# Antibody variants against a bacterial response regulator receiver protein

The target is a bacterial response regulator receiver protein. The site bound by the antibody Fv centres on a helix near the target's N-terminus and the loops around it.

Target sequence: MKKILLVDDSRFVRNTTKKLLIELGYDDSIIYEASTGEEAITIHEKERPDFIFLDLLMPGMGGEEALRQIREKDKDCYISILSSNFQKPVQERVLQSGANLFIEKNINAQKIKEVITAYDSTR

Starting antibody: VH: QVQLVQSGAEVKKPGASVKVSCRASGYISDRYAISWVRQAPGQGLEWMGWIVLINGFADYSQKLQGRVTMTTDTSTNTVYMELRTLQSDDTAVYYCARFVEDRDYRGSHPGMDVWGQGTTVTVSS VL: DVVMTQSPLSLPVTLGQPASISCRSSQSLVNSLGNTHLNWFQQGPGQSPRRLIYKASNRASGVPDRFSGSGSGTDFTLKISRVEAEDVGVYYCMQDLEDGLTFGGGTKVEIK

Here is the predicted structure of the unmutated complex.
């Protein structure tokens, strides 16, 4: 993972995720941040990240629509959905829309390791 | 109408630890952190770190990393700041302050908007 | 760390006259979203700090309109258009750009 995009409307979630990535050995990665779906699409078009952490619930364009638009243009980037909504229909819908992983928004070192393991299995 | 009420003054010897509490009243959400700022006598303000009250995520200043720990008790809406291995230059007034993040929501503006009354910690031999 | 430098360190003022305080950051305080992460605080004698200005130029609730903030990038100014006796105290700028918060060294405002 050389280029990572963190998409969440919470500065605290983005800061926590970034610190955990650095602690786990991604201090050489370029970490981009977006707080809306619209910003995520703009940064994706410009920078073409290898990996995206994507929140579903954001003001304006939510994460589901951002996922759809990114996947129209990029089938290769790894997209991990972050959500506090564990309802199976939501989970199934985003995976069917091209998300690679669905994880709980309680970000910690173990969950980041699980994401990295899943990502590495696809390379 | 958020208020932050801190624990009382403390006197400590070098090498000890201190644990200061900050109780928040009013509405609490995941959009707030409690920041800790200290001020040595006659000196300026120094940010120590913050913790999100509702979920316990903490971030510490580089200078104090390894010596400071912040924790929460959601049942009482209280944040604790513990500073270990105290030296005389840790003598200061310790403030808690609410930090509102840059998310657009009702009636709040980002930054440190509400401050506690301060807790004097004196470290002397 | 972002270094915040204030000037002057001490500012004796005459009641009713304007006052101006400078703050400079070691790097731009504008984030990738265009927000300027600069705040101003006042600390009266024996009191906790209180916020005056957020996002470089926005007055906090209850702050008199004689206080104004300006600037962008790395250079910022707090102005008091007409100093009143209650304005004595120490003024601090602060950056809240990501990865730690830092304060300027303070400017002590006193009535001559």
């Amino acid at each position: 993972m050389k280029k990572i995009l963190l998409v969440d409307d919470s500065r605290f979630v983005r800061n926590t995720t970034k610190k955990l990535l650095i602690e786990l050995g991604y201090d050489d990665s370029i970490i981009y941040e977006a707080s809306t779906g619209e910003e995520a699409i703009t940064i994706h078009e410009k920078e073409r990240p290898d990996f995206i952490f994507l929140d579903l619930l954001m003001p304006g364009m939510g994460g589901e629509e951002a996922l759809r638009q990114i996947r129209e243009k990029d089938k290769d980037c790894y997209i991990s959905i972050l959500s506090s909504n564990f309802q199976k229909p939501v989970q199934e819908r985003v995976l069917q829309s091209g998300a690679n992983l669905f994880i709980e928004k309680n970000i910690n070192a173990q969950k980041i390791k699980e994401v990295i393991t899943a990502y590495d299995s696809t390379r | 109408q958020v208020q932050l009420v801190q624990s009382g003054a403390e006197v400590k010897k070098p090498g000890a630890s201190v644990k200061v509490s900050c109780r928040a009243s009013g509405y609490i959400s995941d959009r707030y952190a409690i920041s800790w700022v200290r001020q040595a006598p006659g000196q300026g303000l120094e940010w120590m770190g913050w913790i999100v009250l509702i979920n316990g995520f903490a971030d510490y200043s580089q200078k104090l990393q390894g010596r400071v720990t912040m924790t929460t008790d959601t049942s009482t809406n209280t944040v604790y700041m513990e500073l270990r291995t105290l030296q005389s230059d840790d003598t200061a007034v310790y403030y808690c302050a609410r930090f509102v993040e840059d998310r657009d929501y009702r009636g709040s503006h980002p930054g440190m908007d509400v401050w506690g009354q301060g807790t004097t910690v004196t470290v002397s031999s | 760390d972002v270094v915040m430098t204030q000037s002057p360190l001490s500012l004796p003022v005459t009641l009713g006259q304007p006052a101006s305080i400078s703050c400079r950051s070691s790097q731009s305080l504008v984030n990738s979203l265009g927000n300027t992460h600069l705040n101003w605080f006042q600390q009266g004698p024996g009191q906790s700090p209180r916020r005056l200005i957020y996002k470089a130029s926005n007055r906090a609730s209850g702050v008199p309109d004689r206080f104004s903030g300006s600037g962008s990038g790395t250079d910022f100014t707090l102005k008091i258009s007409r100093v009143e006796a209650e304005d004595v105290g120490v003024y601090y700028c602060m950056q809240d750009l990501e990865d730690g918060l830092t304060f300027g060294g303070g400017t002590k405002v006193e009535i001559k």

All structures and binding outcomes here come from computation, and none is measured experimentally. Antibody residues carry a VH or VL label, and unlabelled residues belong to the target. Numbering is sequential along each chain, with no antibody scheme applied.

Initially, VH Ala33, Trp50, Val52, Phe99 and Glu101 gather around the target's Phe12. Each variant is built from and compared with the parent sequence, the best design so far. Replacements carry forward only where stated.

## VH W50D + F99W

VH Trp50, which lies against Arg11 and Phe12, becomes aspartate, and VH Phe99, also against Phe12, becomes tryptophan. The variant is inferior by the score. No reliable complex is predicted, so lost aromatic packing and crowding around Phe12 are only possible explanations.

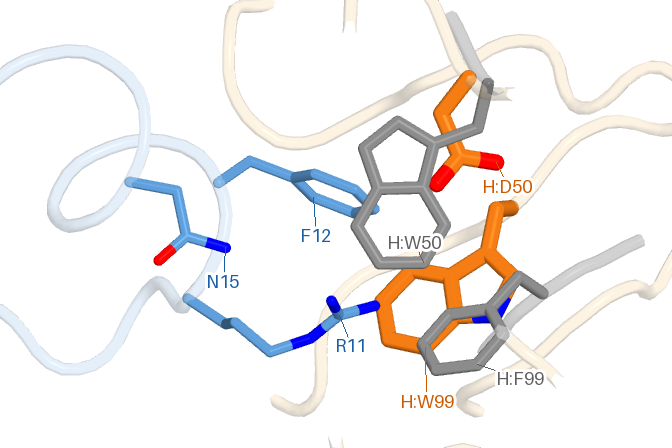
VH W50D + F99W beside Arg11, Phe12 and Asn15, with old side chains gray, new ones orange and target residues blue. These views use one predicted model apiece and draw its polar contacts as dashes; the discussion ignores those that don't recur across predictions.

## VH F99E + VL E98P

Glutamate replaces VH Phe99 next to Phe12, and proline replaces VL Glu98, which grazes Arg11. The pair is expected to reduce affinity greatly. The antibody cannot be placed with confidence. A charge against a nonpolar ring is plausibly costly, though proline may also distort CDR-L3.

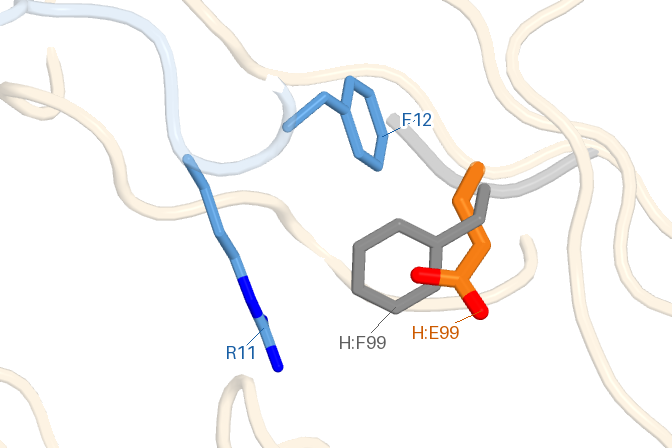
VH F99E near Arg11 and Phe12, with the variant laid onto the earlier pose.

## VH D102G + VL S32K

VH Asp102 becomes glycine and VL Ser32 becomes lysine; neither original residue contacts the target consistently. The modelled interface improves, and both replacements enter the parent sequence.

VL Lys32 forms a salt bridge with Glu39, while VH Gly102 brushes Asp9 and Ser10. VH Arg31 gains salt bridges to Asp8 and Asp9, although hydrogen bonds from VH Glu101 to Ser10 and VL Leu97 to Arg11 disappear. A more positive antibody probably suits these acidic patches, but neither replacement is tested alone.

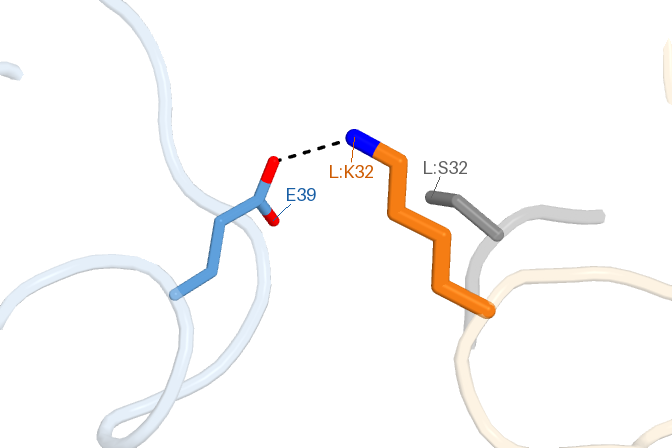
VL S32K and Glu39, with the old antibody laid onto the new pose.

## VH F57W + Y105V

Tryptophan replaces VH Phe57, which rests on Thr16, Lys19 and Leu20. Valine replaces VH Tyr105, which meets Leu57 and Ser84. This variant is expected to enhance affinity and becomes the parent sequence.

VH Trp57 spans Phe12, Asn15, Thr16 and Lys19, whereas VH Val105 has no stable contact. VH Arg103 gains a salt bridge to Asp9 and a hydrogen bond to the Leu57 backbone, and VH Asp59 loses its bridge to Lys19. The broader ring may cover the helix better, or the smaller valine may let CDR-H3 settle.

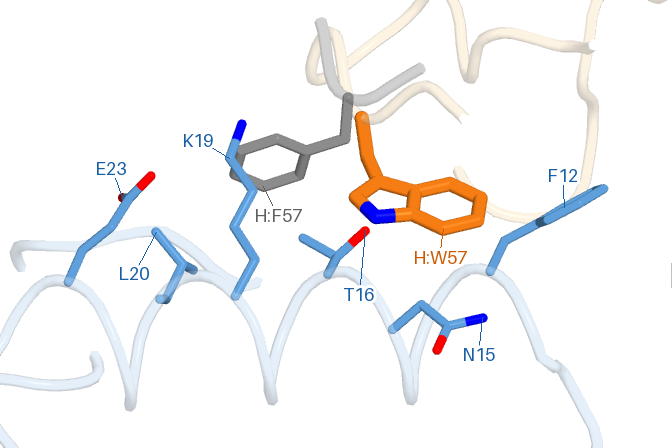
VH F57W with Phe12, Asn15, Thr16, Lys19 and Leu20.

## VH D30V + R103M

VH Asp30, touching Val13 and Asn106, becomes valine. VH Arg103, bonded to Asp9 and Leu57, becomes methionine. The score is essentially unchanged, so the parent sequence stays.

VH Val30 adds contact with Lys105 and a backbone hydrogen bond to Asn106. VH Met103 lies along Leu57, Met58 and Pro59, with its backbone bonded to Asp9. These gains may offset the missing salt bridge.

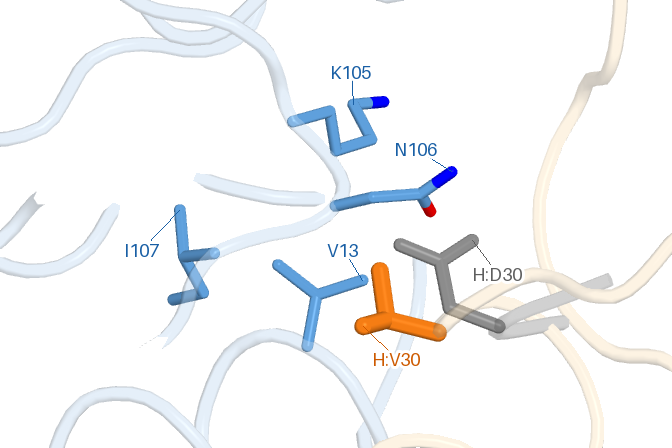
VH D30V among Val13, Lys105, Asn106 and Ile107.

## VH F99L + R103D

Leucine takes the place of VH Phe99 against Phe12, and aspartate replaces VH Arg103, the partner of Asp9 and Leu57. The modelled interface deteriorates sharply.

VH Leu99 still meets Phe12, but VH Asp103 scarcely reaches Asp9, and VL Asp96 loses its backbone bond to Arg11. Repulsion from Asp9 is a likely cause, perhaps compounded by losing the aromatic ring.

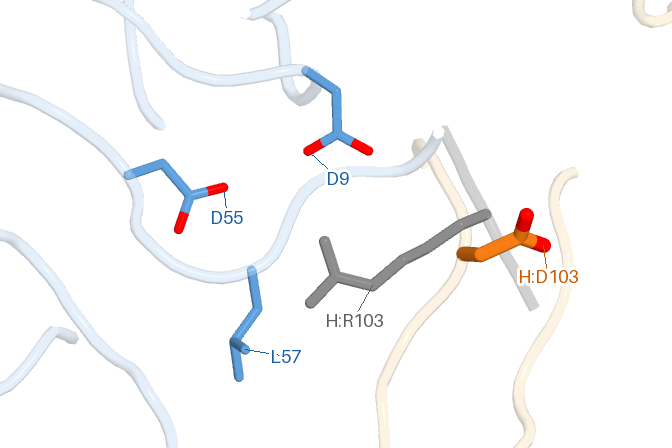
VH R103D near Asp9, Asp55 and Leu57.

## VH R31V + W50Y

VH Arg31 bridges to Asp8, Asp9 and Asp55, touches Ser10 and sits near the like-charged Lys105. It becomes valine, while VH Trp50, against Arg11 and Phe12, becomes tyrosine. By the score, the result is inferior.

VH Val31 keeps only Ser10 and VH Tyr50 only Phe12, and VH Arg103 also loses its bridge to Asp9. Both weaker charge pairing and reduced cover of Arg11 could contribute.

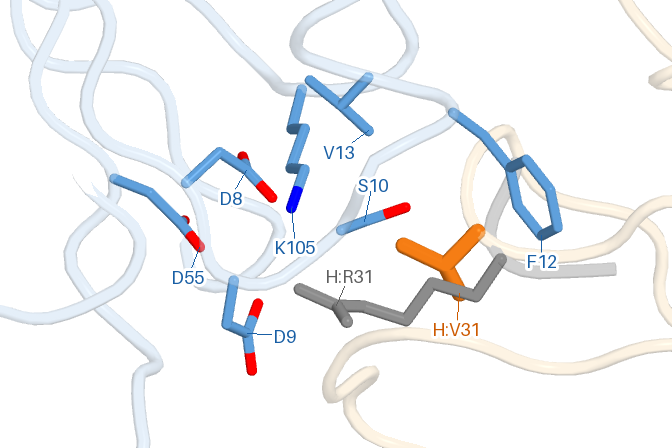
VH R31V with Asp8, Asp9, Ser10, Asp55 and Lys105.

## VH P110V

Valine replaces VH Pro110, a CDR-H3 residue with no lasting target contact. The variant is superior by the score and becomes the parent sequence.

VH Val110 makes no steady contact either. Elsewhere, VH Glu101 gains a backbone hydrogen bond to Ser10 and VH Val105 reaches Asn85, while VH Arg103 gives up its Asp9 salt bridge and Leu57 hydrogen bond. The benefit seems indirect, perhaps because removing proline frees the loop to adjust.

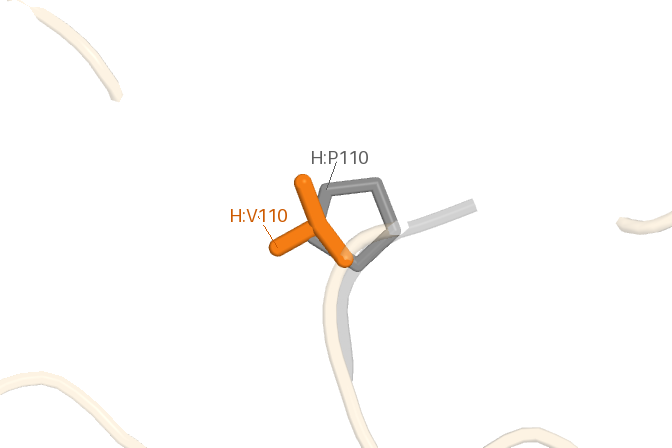
VH P110V, with no target residue close enough to draw.

## VH D30T + VL K32Y

VH Asp30 now touches Val13 and hydrogen-bonds to Asn106 and the Ile107 backbone. It becomes threonine, and VL Lys32, paired with Glu39, becomes tyrosine. A large reduction in affinity is expected.

VH Thr30 retains only Asn106. VL Tyr32 bonds to Ser35 and touches Thr36, which VL Leu33 no longer contacts. These new interactions apparently cannot make up for losing the salt bridge and the Ile107 bond together.

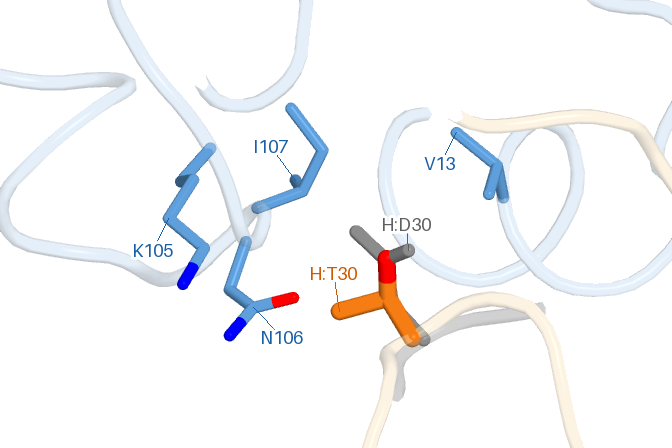
VH D30T beside Val13, Lys105, Asn106 and Ile107.

## VH R103V

VH Arg103, now resting on Leu57 and bonding to Asp9 through its own backbone, becomes valine. Predicted affinity holds about level, and the replacement is not kept. VH Val103 preserves both interactions and adds Pro59, suggesting that this parent sequence needs no positive charge here.

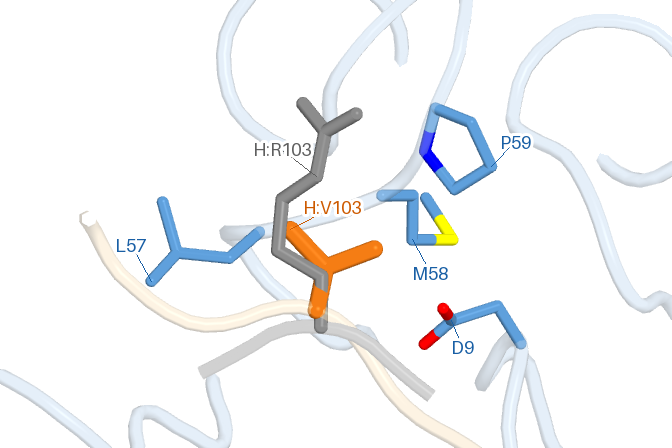
VH R103V with Asp9, Leu57, Met58 and Pro59.

## VH D30Y

Tyrosine replaces VH Asp30, which engages Val13, Asn106 and Ile107. The variant is far inferior by the score.

VH Tyr30 touches Val13 and Lys105 and hydrogen-bonds to Ser84, but the bonds to Asn106 and Ile107 are gone, as is the contact of VH Val105 with Asn85. The ring is probably too bulky to sit against this loop as aspartate does.

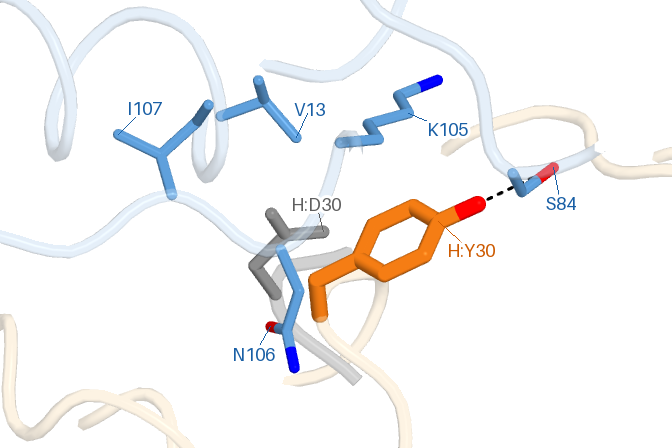
VH D30Y among Val13, Ser84, Lys105, Asn106 and Ile107.

## VH S29N + A33S

VH Ser29, marginally touching Asn106, becomes asparagine, and VH Ala33, against Phe12, becomes serine. The modelled interface is about as good as before, leaving the parent sequence in place. Each new residue repeats the old contact, presumably because one is peripheral and the other remains small.

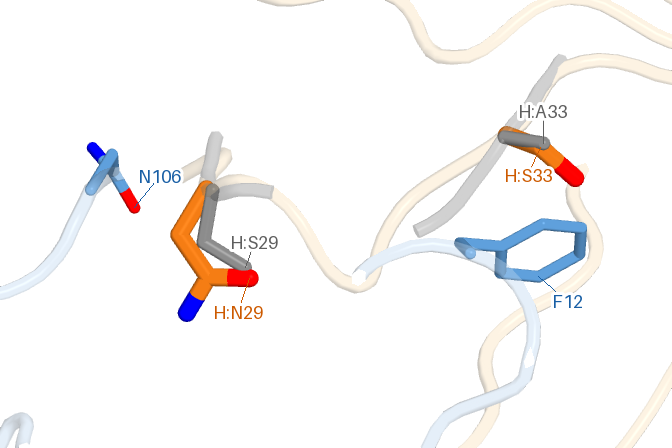
VH S29N + A33S with Phe12 and Asn106.

## VH V52S

Serine replaces VH Val52, one of the residues surrounding Phe12. This is expected to reduce affinity.

VH Ser52 leaves Phe12 and only skims Thr16. VH Asn55 loses its hydrogen bond to Thr16 and VH Ile54 its contact with Asn106, though new backbone bonds reach Asn106 and Lys19. Valine's branched, nonpolar side chain likely fills space beside Phe12 that serine cannot.

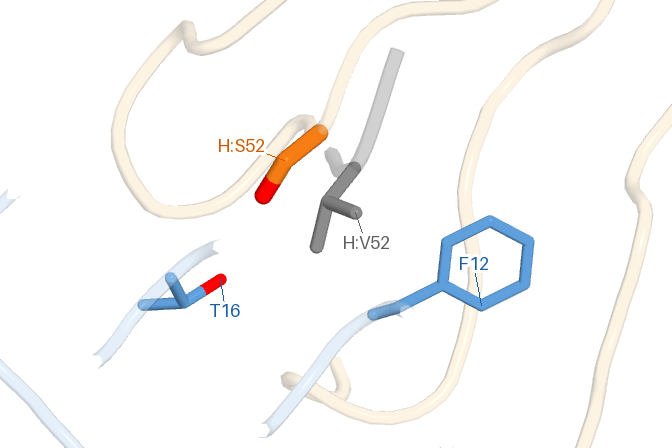
VH V52S near Phe12 and Thr16.

## VH W57L + VL L33T

VH Trp57, currently covering Phe12, Asn15 and Lys19, becomes leucine. VL Leu33, on Thr36, becomes threonine. The modelled interface deteriorates.

VH Leu57 reaches only Thr16 and Lys19, while VL Thr33 keeps Thr36. Reduced cover of Phe12 and Asn15 is the more visible explanation, although the two effects are not separated.

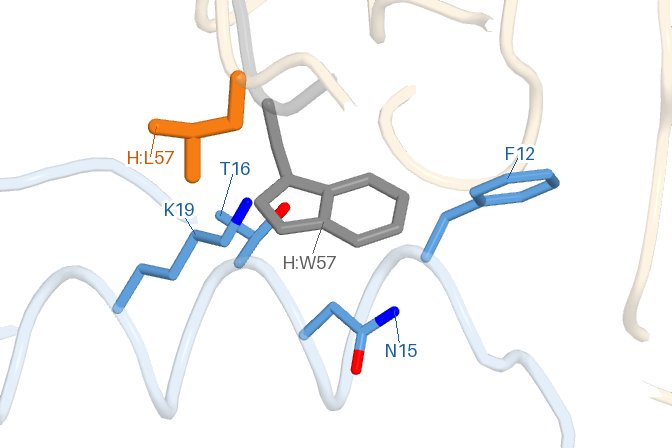
VH W57L beside Phe12, Asn15, Thr16 and Lys19.

## VH E101Q + V105N

Glutamine replaces VH Glu101, which forms a salt bridge with Arg11 and also engages Ser10 and Phe12. Asparagine replaces VH Val105 next to Asn85. The score marks this variant as inferior.

VH Gln101 hydrogen-bonds to Ser10 and Arg11 but cannot pair charges, and VH Asn105 exchanges Asn85 for faint contact with Leu57 and Ser84. Either loss could account for the decline.

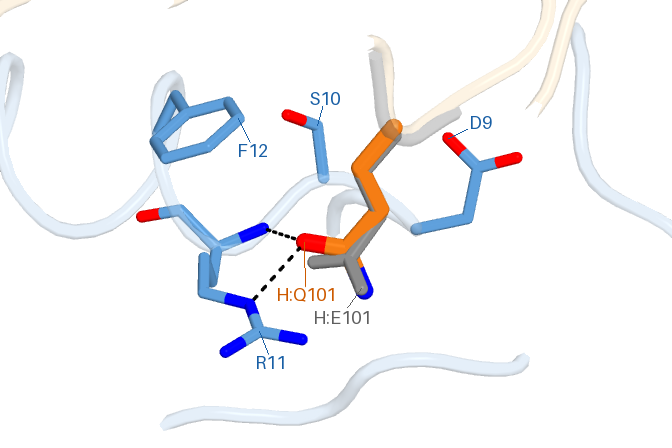
VH E101Q with Asp9, Ser10, Arg11 and Phe12.

## VH D30F + Y32F

Phenylalanine replaces both VH Asp30, bonded to Asn106 and Ile107, and VH Tyr32, which just reaches Phe12. Predicted affinity falls steeply.

VH Phe30 lies against Val13, Lys105 and Asn106 without hydrogen bonds, and VH Phe32 has no persistent contact. The resemblance to VH D30Y suggests that a large ring again fits poorly, though the second replacement may contribute.

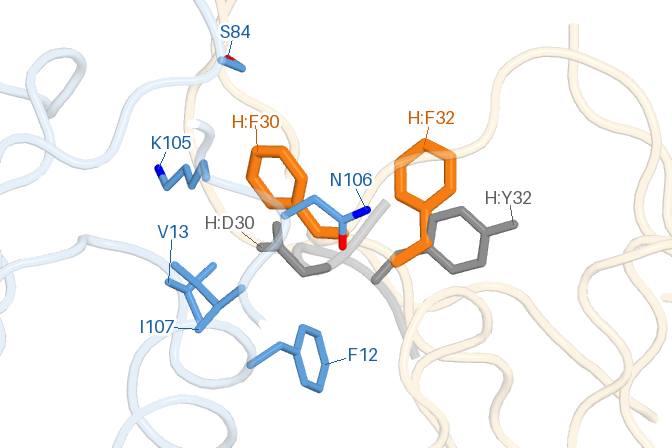
VH D30F + Y32F near Phe12, Val13, Lys105, Asn106 and Ile107.

## VL D96N

VL Asp96, whose backbone hydrogen-bonds to Arg11, becomes asparagine. Little change in affinity is expected, and the parent sequence stands. The bond persists, as seems reasonable for a main-chain interaction and a side chain of similar shape.

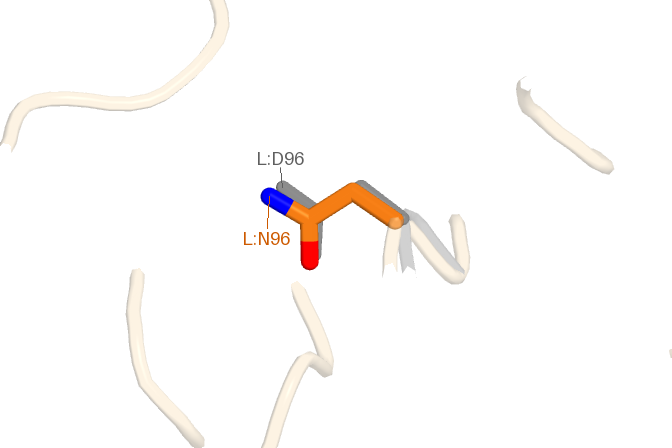
VL D96N, with no target residue near enough to show.

## The final design and what the target favors

The best design is the one reached with VH P110V, carrying VH F57W + D102G + Y105V + P110V and VL S32K. It is far superior to the start by the score, and its interface is predicted with confidence.

Final antibody: VH: QVQLVQSGAEVKKPGASVKVSCRASGYISDRYAISWVRQAPGQGLEWMGWIVLINGWADYSQKLQGRVTMTTDTSTNTVYMELRTLQSDDTAVYYCARFVEGRDVRGSHVGMDVWGQGTTVTVSS VL: DVVMTQSPLSLPVTLGQPASISCRSSQSLVNKLGNTHLNWFQQGPGQSPRRLIYKASNRASGVPDRFSGSGSGTDFTLKISRVEAEDVGVYYCMQDLEDGLTFGGGTKVEIK

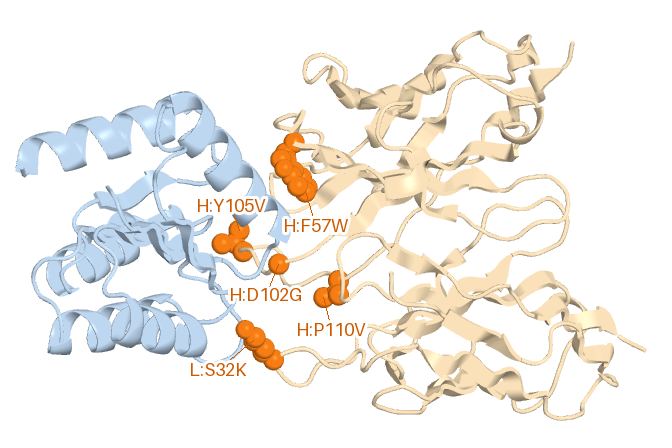
The whole final complex, with the target pale blue, the antibody pale orange and side chains that differ from the start as orange spheres.

The predictions favor a nonpolar enclosure for Phe12, built from aromatic VH Trp50, Trp57 and Phe99, branched VH Val52 and a small residue at VH position 33. Variants that shrink the aromatic residues or make them acidic all fare worse, though always alongside a second replacement. VH V52S is unfavorable by itself.

Around this core, the models favor complementary charges, with VH Glu101 and VL Asp99 facing Arg11, and VL Lys32 facing Glu39. They also support keeping VH Arg31 and avoiding aspartate at VH positions 102 and 103, near Asp9. The evidence on charge comes from modelled contacts and paired replacements. VH position 103 accepts valine and apparently methionine, and VL position 96 accepts asparagine; both positions bond through their backbone.

At VH position 30, the predictions favor a short aspartate that can hydrogen-bond to the Asn106–Ile107 loop, and they disfavor aromatic rings. Valine is tolerated there in one pair on an earlier parent sequence, while a later pair containing threonine fares much worse. Finally, they prefer valine to proline at VH position 110, where a residue with no steady target contact probably shapes how CDR-H3 meets the site.